Scientist: The target is a DUF4143 domain-containing protein from Gammaproteobacteria, possibly just one domain of it.

Target sequence: MSISRQTVDQYLYEFDQSYQVTYVNYSRANELTDAQLLLTLERGCERKTFAFSQPHFSDVDKNLIASHGLYIAAIKSSPLAPNRVEVGDIEGGFSYFSAKNVKNITPTA

Starting antibody Fv, numbered sequentially along each chain: VH: EVQLVQSGAEVKKPGSSVKVSCKASGYTVTKYHIHWVRQAPGQGLEWIGYIYMGNGKTKYAQKFQGRVTLTSDKSTSTAYMELSSLRSEDTAVYYCARLNVHYPKKNVWGQGTTVTVSS VL: DIQMTQSPSSLSASVGDRVTITCRASEHIDDQLSWYQQKPGKVPKLLIYNADKLQEGVPSRFSGSGSGTDFTLTISSLQPEDVATYYCQHIDENGSTFGQGTRLEIK

Predicted complex (target, then binder):
């Protein structure tokens, strides 16, 4: 039996196809920090960067870099568990990865 | 604009086959499944199967196993449904649709293709 | 294949009534259930996704609830334009199943 997710709590961010993923960086865990994925989306002059802790990639042959449009959702595996996050294609075809949490780290001007 | 445009109405005799096309545009077609759903006059929606446009993998509802074949042509972004050994009870409107598991609010339906099976 | 059973098959109600339609899945399907409205000659229209999330542009009198195997669509105050057939749908990576539909009419 395969369970991909339990319940969507909330769609935290919804970036339509006008946004493109321009940067993806994966850092392995070390003594001081968890594994981390950095992800940047751009639309014209707009740039948004997110940090995801403990990312787990879906078993799909999909290229996240240069993809267009993403959702970021809070999901629960059970009623008592802390929410995790899921990042997927905004047009709804597939999930790219899940993570323990997300932080918006977009630099302020 | 995301669109699914289907081929025109068909009139067929029992025992023959029909092949309906569904041309997709406005998105990266190879990332998504195309589903086929039919509806006989006065009846409910009935799922037929899907094809993943990226690699051509298919799944069929048990009722249609052995009679339906779903295919695709990546170069034209077109999905096809072929139904063989037609009977009068196959008279229906046949829809293609992009139906998503993880983000269903972006689902898209084709306009439907009427297939009439009569002698 | 997962089976989706709707109840009732048809329903007649007055304008302003609260209408409840149920759907039961043959297996646990988490929140992977949608509700559709279909009027004659039209393609199905998505009302509710992920069991309880309202689609953009759908009137707030529509709501969904449930998870697991038992799901409910509610219309809080029936309007004349709500005359239609309603379907629940399950979808996952293995395919999809529709309920048999519920025809809703005004008395």
């Amino acid at each position: 039996m395969s369970i991909s997710r339990q319940t969507v709590d909330q769609y935290l961010y919804e970036f339509d196809q006008s946004y493109q993923v321009t940067y993806v960086n994966y850092s392995r865990a070390n003594e001081l920090t968890d594994a981390q994925l950095l992800l940047t989306l751009e639309r014209g002059c707009e740039r948004k960067t997110f940090a995801f802790s403990q990312p787990h990639f879906s078993d799909v042959d999909k290229n996240l870099i240069a993809s267009h449009g993403l959702y970021i959702a809070a999901i629960k595996s059970s009623p008592l568990a802390p929410n995790r996050v899921e990042v997927g294609d905004i047009e709804g075809g597939f999930s790219y990865f899940s993570a323990k949490n997300v932080k918006n780290i977009t630099p302020t001007a | 604009e995301v669109q699914l445009v289907q081929s025109g109405a068909e009139v067929k005799k029992p025992g023959s086959s029909v092949k309906v096309s569904c041309k997709a545009s406005g998105y990266t077609v190879t990332k998504y499944h195309i589903h086929w759903v039919r509806q006989a006059p006065g009846q409910g929606l009935e799922w037929i199967g899907y094809i993943y446009m990226g690699n051509g993998k298919t799944k069929y509802a048990q009722k249609f196993q052995g009679r339906v074949t779903l295919t695709s042509d990546k170069s034209t972004s077109t999905a096809y449904m072929e139904l063989s050994s037609l009977r009068s009870e196959d008279t229906a409107v046949y829809y293609c649709a992009r139906l998503n598991v993880h983000y269903p609010k972006k689902n898209v339906w084709g306009q439907g293709t009427t297939v009439t099976v009569s002698s | 294949d997962i089976q989706m059973t709707q109840s009732p098959s048809s329903l007649s109600a007055s304008v302003g009534d609260r209408v409840t339609i149920t759907c039961r899945a043959s297996e646990h399907i988490d929140d992977q259930l949608s509700w559709y409205q279909q009027k004659p000659g039209k393609v199905p229209k998505l009302l509710i996704y992920n069991a309880d999330k309202l689609q953009e542009g759908v009137p707030s009198r529509f709501s969904g609830s449930g998870s697991g195997t038992d799901f409910t669509l509610t219309i809080s105050s029936l309007q004349p334009e709500d005359v239609a057939t309603y379907y629940c749908q399950h979808i996952d990576e293995n395919g999809s199943t529709f309920g048999q539909g519920t025809r809703l009419e005004i008395k």

All structures and binding outcomes here are predicted from models of the complex, not measured.

The first mutant swaps light Tyr49 to Asp. This framework tyrosine only grazes target Tyr11. What happens?

Colleague: It is far inferior to the parent by the score, with no reliable pose. So faint a contact hardly explains that, though a charge may be unwelcome beside the target's ring.

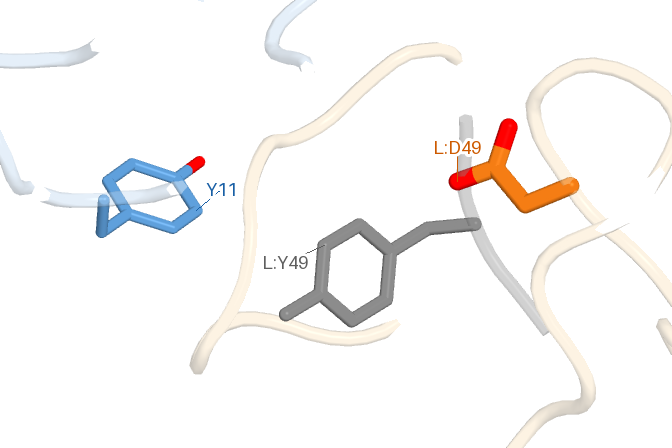
Light Tyr49 to Asp near target Tyr11, with the old side chain gray, the new one orange and target residues blue. Only one of the repeated predictions is pictured each time, with dashes for its possible hydrogen bonds; some don't hold up in repeat predictions, and the text doesn't count them.

Scientist: What about heavy Val101 to Glu? The valine brushes target Arg5 and Gly92.

Colleague: The score is essentially level, so the parent stays. Glutamate just skims Gly92, suggesting this side chain contributes little.

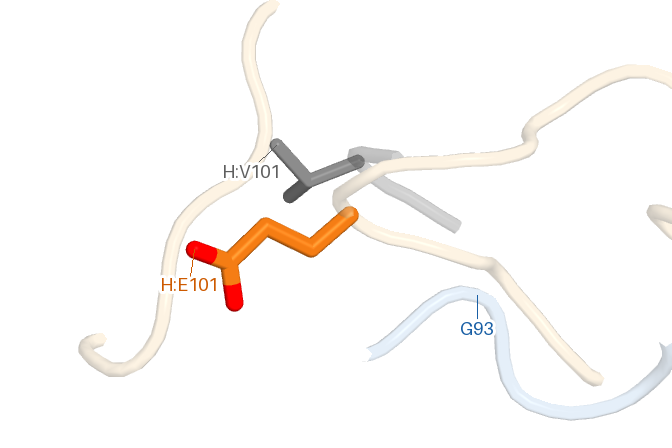
Heavy Val101 to Glu, with target Gly93.

Scientist: Light Lys53 hydrogen-bonds to the backbone of target Val8. How does light Lys53 to Asp fare?

Colleague: It is inferior by the score, and no dependable pose emerges. Aspartate cannot donate that bond, and its charge may repel target Asp9.

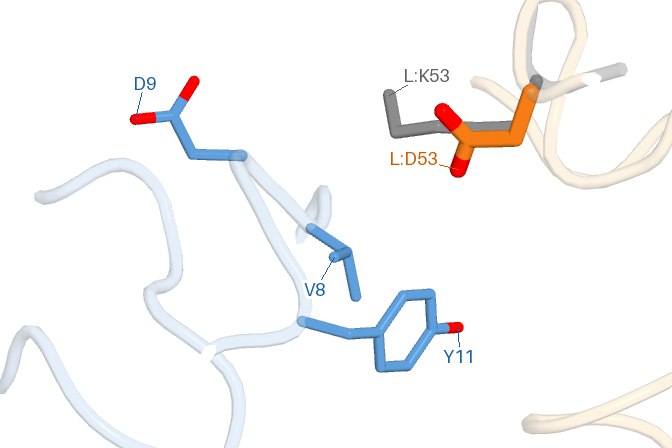
Light Lys53 to Asp, with target Val8, Asp9 and Tyr11.

Scientist: Take heavy Asn100 to Asp. The asparagine bonds to the backbone of target Glu91 and rests against Gly92.

Colleague: By the score it is far inferior, and the placement becomes uncertain. The shapes are nearly identical, so the likely cause is trading a neutral hydrogen-bond donor for a negative charge beside Glu91.

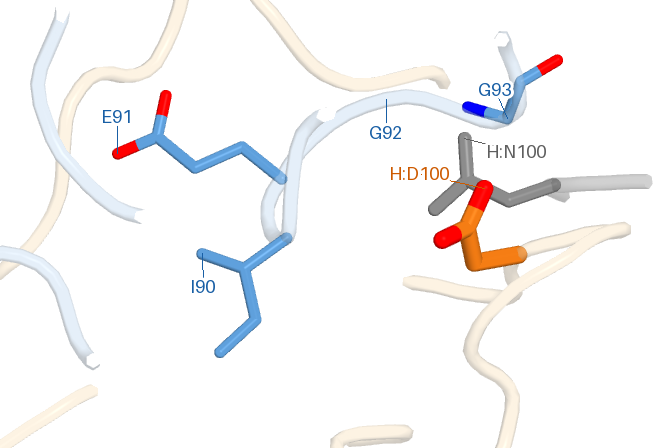
Heavy Asn100 to Asp, with target Ile90, Glu91, Gly92 and Gly93.

Scientist: Heavy Tyr103 lies against target Tyr11, Glu14, Tyr71 and Ile90, and hydrogen-bonds to Glu14. And with heavy Tyr103 to Trp?

Colleague: That mutant is far inferior by the score and has no trustworthy pose. Tryptophan is aromatic too, but it lacks the hydroxyl and may be too bulky here.

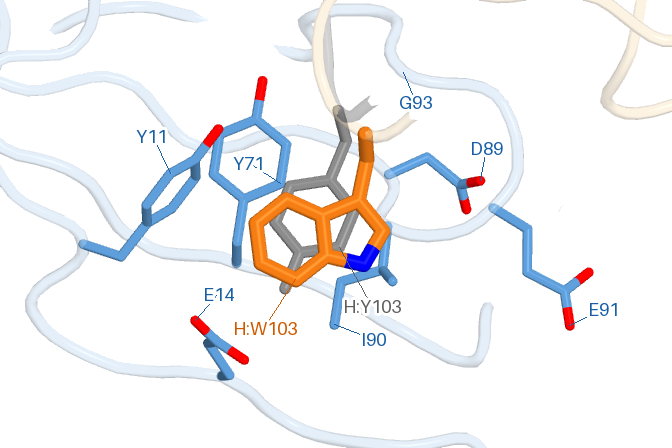
Heavy Tyr103 to Trp, among target residues including Tyr11, Glu14, Tyr71 and Ile90.

Scientist: From the same tyrosine and contacts, what does heavy Tyr103 to Asp do?

Colleague: Again the score is far inferior, with no settled pose. Aspartate probably leaves the greasy site unfilled while bringing a like charge toward target Glu14.

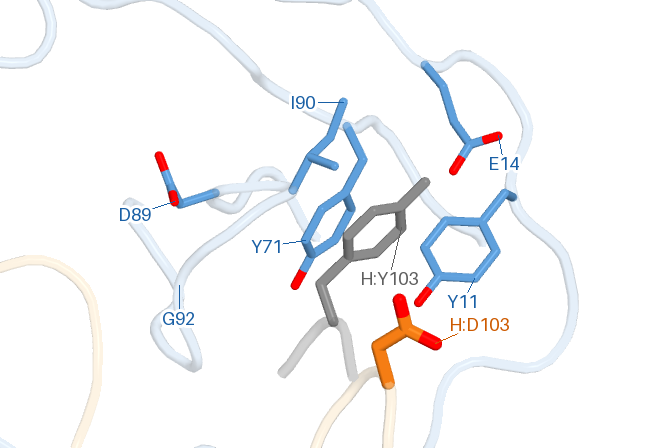
Heavy Tyr103 to Asp, among target residues including Tyr11, Glu14, Tyr71 and Ile90.

Scientist: Next is heavy Tyr52 to Arg, where the tyrosine hydrogen-bonds to target Lys62.

Colleague: It is comparable by the score, and the parent stands. Arginine makes no lasting contact, so that bond appears dispensable.

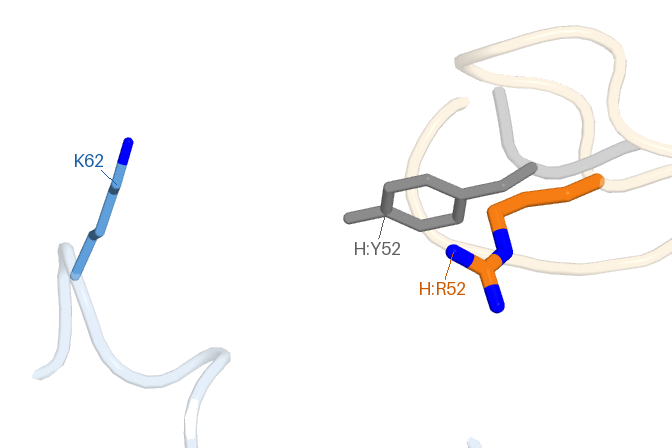
Heavy Tyr52 to Arg, with target Lys62.

Scientist: Heavy Tyr32 hydrogen-bonds to target Asp89 and leans on Glu91 and Gly92. What comes of heavy Tyr32 to Ile?

Colleague: This one is far superior by the score and becomes the parent. Isoleucine only brushes Glu91, but its neighbors adjust. Heavy Lys31 presses against target Asp89 and bonds to the His68 backbone, while heavy Asn100 gives up Gly92 and bonds to the Ile90 backbone. Removing the ring may let these loops settle more closely.

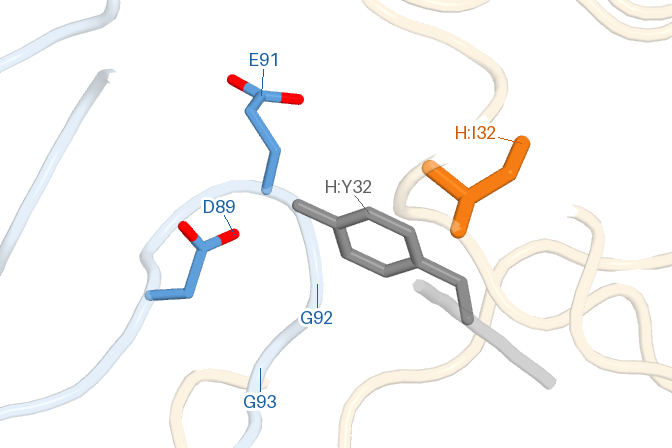
Heavy Tyr32 to Ile, with target Asp89, Glu91, Gly92 and Gly93.

Scientist: In this parent, light Asp31 forms a salt bridge with target Arg5, touches Thr7 and bonds to the Val8 backbone. How about light Asp31 to Glu?

Colleague: It is superior by the score and is carried forward. Glutamate loses the Arg5 and Val8 links but lies against Thr7 and Lys76. Light Asn50 shifts from target Tyr11 to Thr7 and takes over the Val8 bond, which light Lys53 loses. Heavy Lys105 now meets Tyr11. The longer acid plausibly suits the distance to positively charged Lys76.

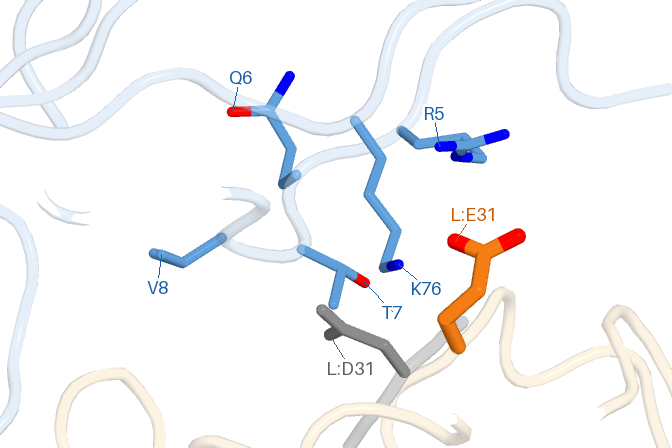
Light Asp31 to Glu, with target Arg5, Gln6, Thr7, Val8 and Lys76.

Scientist: Light Asp52 has a salt bridge to target Lys76. What follows from light Asp52 to Ile?

Colleague: An inferior score, so it is dropped. Isoleucine has no stable contact, and although light Glu31 gains a bond to target Thr7, that apparently does not offset the lost charge pair.

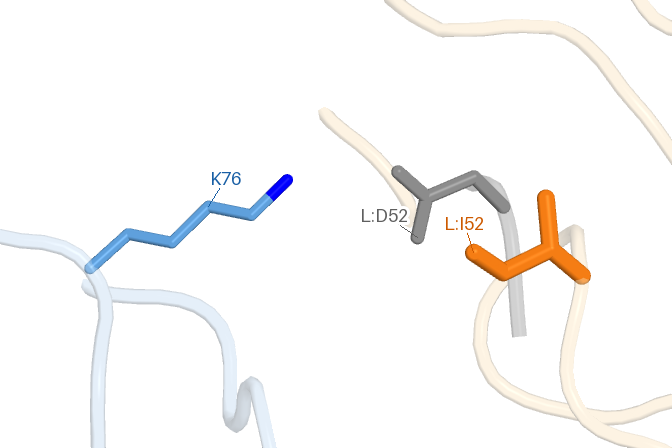
Light Asp52 to Ile, with target Lys76.

Scientist: Now heavy His102 to Arg. The histidine bonds to target Glu86 and sits against Phe94, while its backbone bonds to Tyr11 and the Gly93 backbone.

Colleague: The mutant is superior by the score and takes over as parent. Arginine keeps the backbone bonds and Phe94 contact, forms a salt bridge with Glu86, packs against Gly93 and reaches the Gln6 backbone. Its length and charge probably explain the gain. Elsewhere, light Glu31 bonds to target Thr7, and light Asp52 loses its bridge, so that pair is evidently not essential.

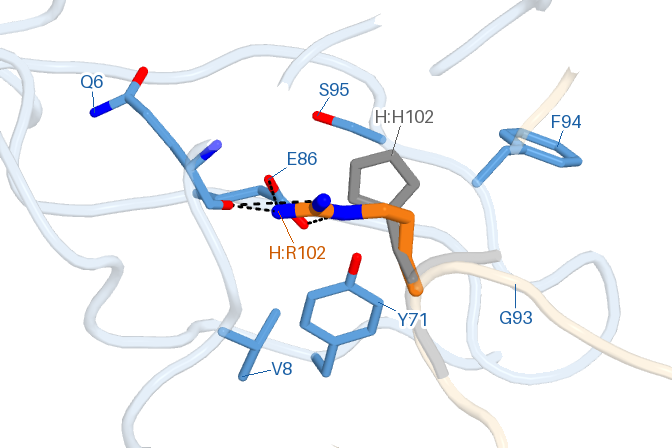
Heavy His102 to Arg, with target residues including Gln6, Glu86, Gly93 and Phe94.

Scientist: Light Glu27 has no persistent contact with the target. Does light Glu27 to Lys matter?

Colleague: The score hardly moves, and the parent is kept. Lysine makes no lasting contact either, which presumably explains why reversing the charge is tolerated.

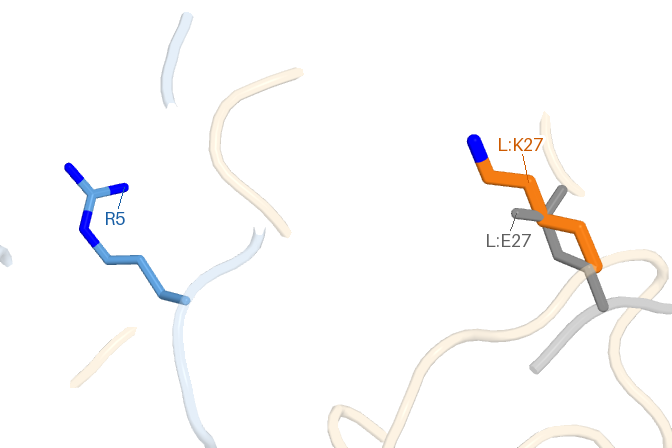
Light Glu27 to Lys, with target Arg5.

Scientist: Consider heavy Arg102 to Tyr, replacing the side chain that engages target Gln6, Glu86, Gly93 and Phe94.

Colleague: By the score, it is far inferior. Tyrosine retains the backbone bonds and lies against Glu86, Gly93 and Phe94, but the salt bridge and Gln6 bond vanish. Light Asp30 also leaves target Arg5, and light Lys53 loses a salt bridge with Asp9. Packing seems a poor substitute for polar pairing here.

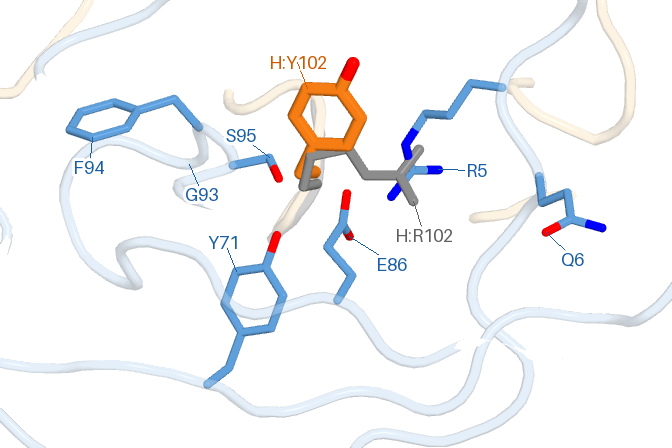
Heavy Arg102 to Tyr, with target residues including Gln6, Glu86, Gly93 and Phe94.

Scientist: And heavy Arg102 to Leu, starting from those same contacts?

Colleague: Also far inferior by the score. Leucine preserves the backbone bonds and touches target Phe94 and Ser95, but offers Glu86 nothing. Histidine and arginine both bond to that acid, which is likely what this position needs.

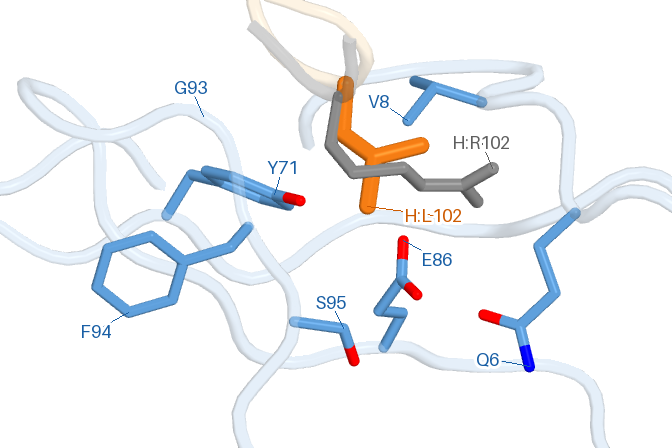
Heavy Arg102 to Leu, with target residues including Glu86, Gly93, Phe94 and Ser95.

Scientist: Light Asp30 rests against target Arg5. What does light Asp30 to Tyr give?

Colleague: Much the same score, so it is not adopted. Tyrosine also rests on Arg5, suggesting the acid is unnecessary. Heavy Arg102 adds contacts with target Ser4 and Tyr71, without evident benefit.

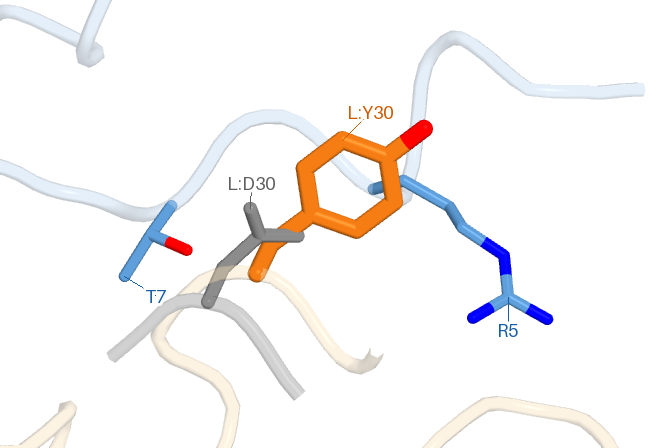
Light Asp30 to Tyr, with target Arg5 and Thr7.

Scientist: Heavy Lys31 lies against target Asp89 and forms a salt bridge with it. What about heavy Lys31 to Gly?

Colleague: It roughly ties the parent by the score, and lysine stays. Glycine makes a backbone-to-backbone bond with target Gly92, heavy His33 also engages Gly92, and heavy Ile32 settles on Glu91. These may compensate for losing the bridge and heavy Lys106's contact with target Ile90.

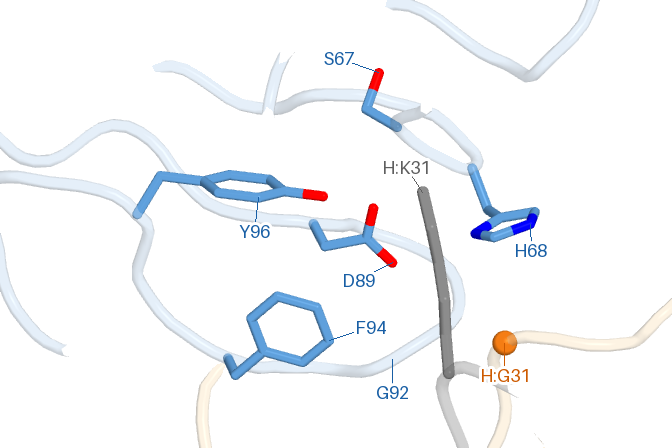
Heavy Lys31 to Gly, with target residues including His68, Asp89 and Gly92.

Scientist: Heavy Asn100 now bonds to the backbones of target Ile90 and Glu91 and touches Gly93. How does heavy Asn100 to Arg do?

Colleague: The score is far inferior. Arginine packs against Ile90 and forms a salt bridge with Glu91, but the backbone bonds disappear and the pose shifts. Heavy Lys31 loses target Asp89, and heavy Arg98 loses its bond to the Glu91 backbone. Taken with the aspartate result, this suggests the site wants a compact, neutral donor.

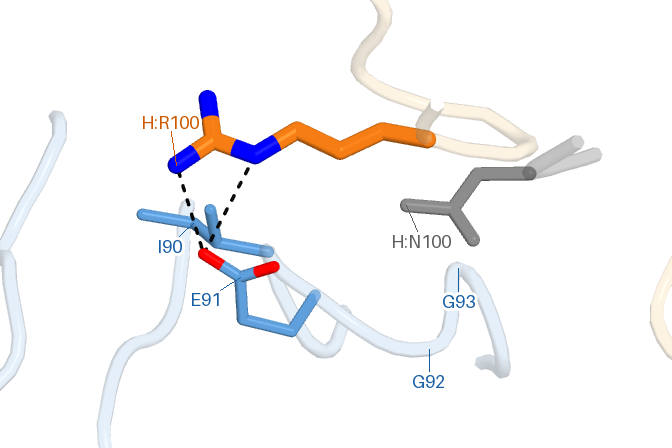
Heavy Asn100 to Arg, with target Ile90, Glu91, Gly92 and Gly93.

Scientist: Then there is heavy Tyr103 to Leu. The tyrosine still contacts target Tyr11, Tyr71 and Ile90 and bonds to Glu14.

Colleague: It comes out far inferior by the score. Leucine keeps only Tyr11 and Ile90, and neighboring heavy Arg102 loses its Gly93 bond and Phe94 contact. Tryptophan, aspartate and leucine all fall short, so the ring's fit and its hydroxyl probably work together.

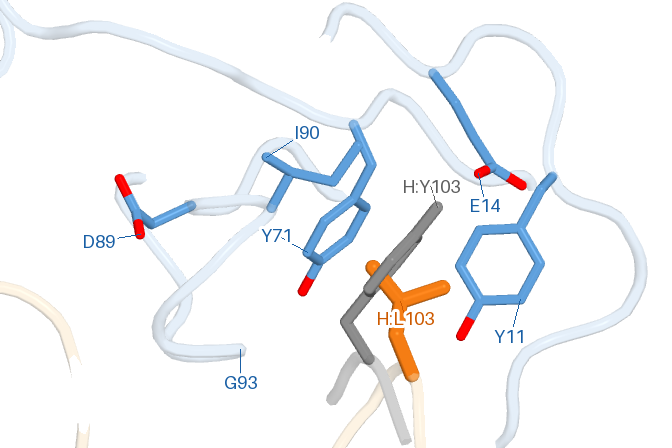
Heavy Tyr103 to Leu, among target residues including Tyr11, Glu14, Tyr71 and Ile90.

Scientist: Which design is best overall?

Colleague: The one carrying heavy Tyr32 to Ile, light Asp31 to Glu and heavy His102 to Arg. It is far superior to the start by the score, with a confidently predicted interface.

Final sequence: VH: EVQLVQSGAEVKKPGSSVKVSCKASGYTVTKIHIHWVRQAPGQGLEWIGYIYMGNGKTKYAQKFQGRVTLTSDKSTSTAYMELSSLRSEDTAVYYCARLNVRYPKKNVWGQGTTVTVSS VL: DIQMTQSPSSLSASVGDRVTITCRASEHIDEQLSWYQQKPGKVPKLLIYNADKLQEGVPSRFSGSGSGTDFTLTISSLQPEDVATYYCQHIDENGSTFGQGTRLEIK

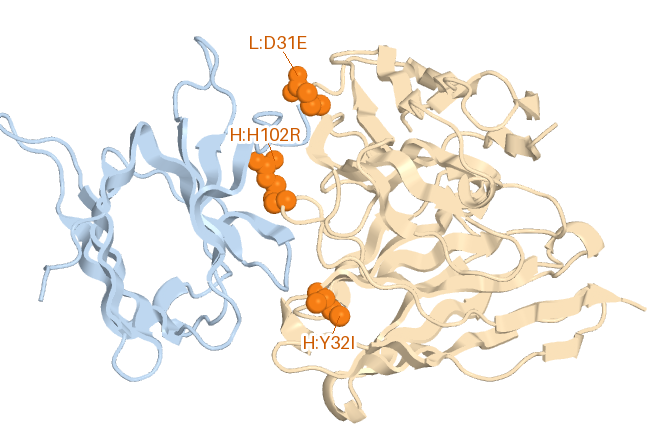
The whole final complex, with the target pale blue, the binder pale orange and side chains that differ from the start as orange spheres.

Scientist: So what does this target want from a binder?

Colleague: The predictions favor an interface centered on heavy CDR3. They prefer asparagine at heavy 100 for the target's Ile90 and Glu91 backbone, arginine at heavy 102 for Glu86, and tyrosine at heavy 103 among Tyr11, Glu14, Tyr71 and Ile90. Heavy Arg98 and Lys106 pair with target Glu91, and heavy Lys105 with Glu14, though no swap tests them.

Around that core, they favor isoleucine over tyrosine at heavy 32, glutamate at light 31 for target Thr7 and Lys76, tyrosine at light 49 against Tyr11, and lysine at light 53 for Asp9. Heavy 31, 52 and 101 and light 27 and 30 each tolerate the swap tried.

The changes they disfavor are acids at light 49 or 53, either charge at heavy 100, tyrosine or leucine at heavy 102, any tested replacement of heavy Tyr103, and, less severely, isoleucine at light 52.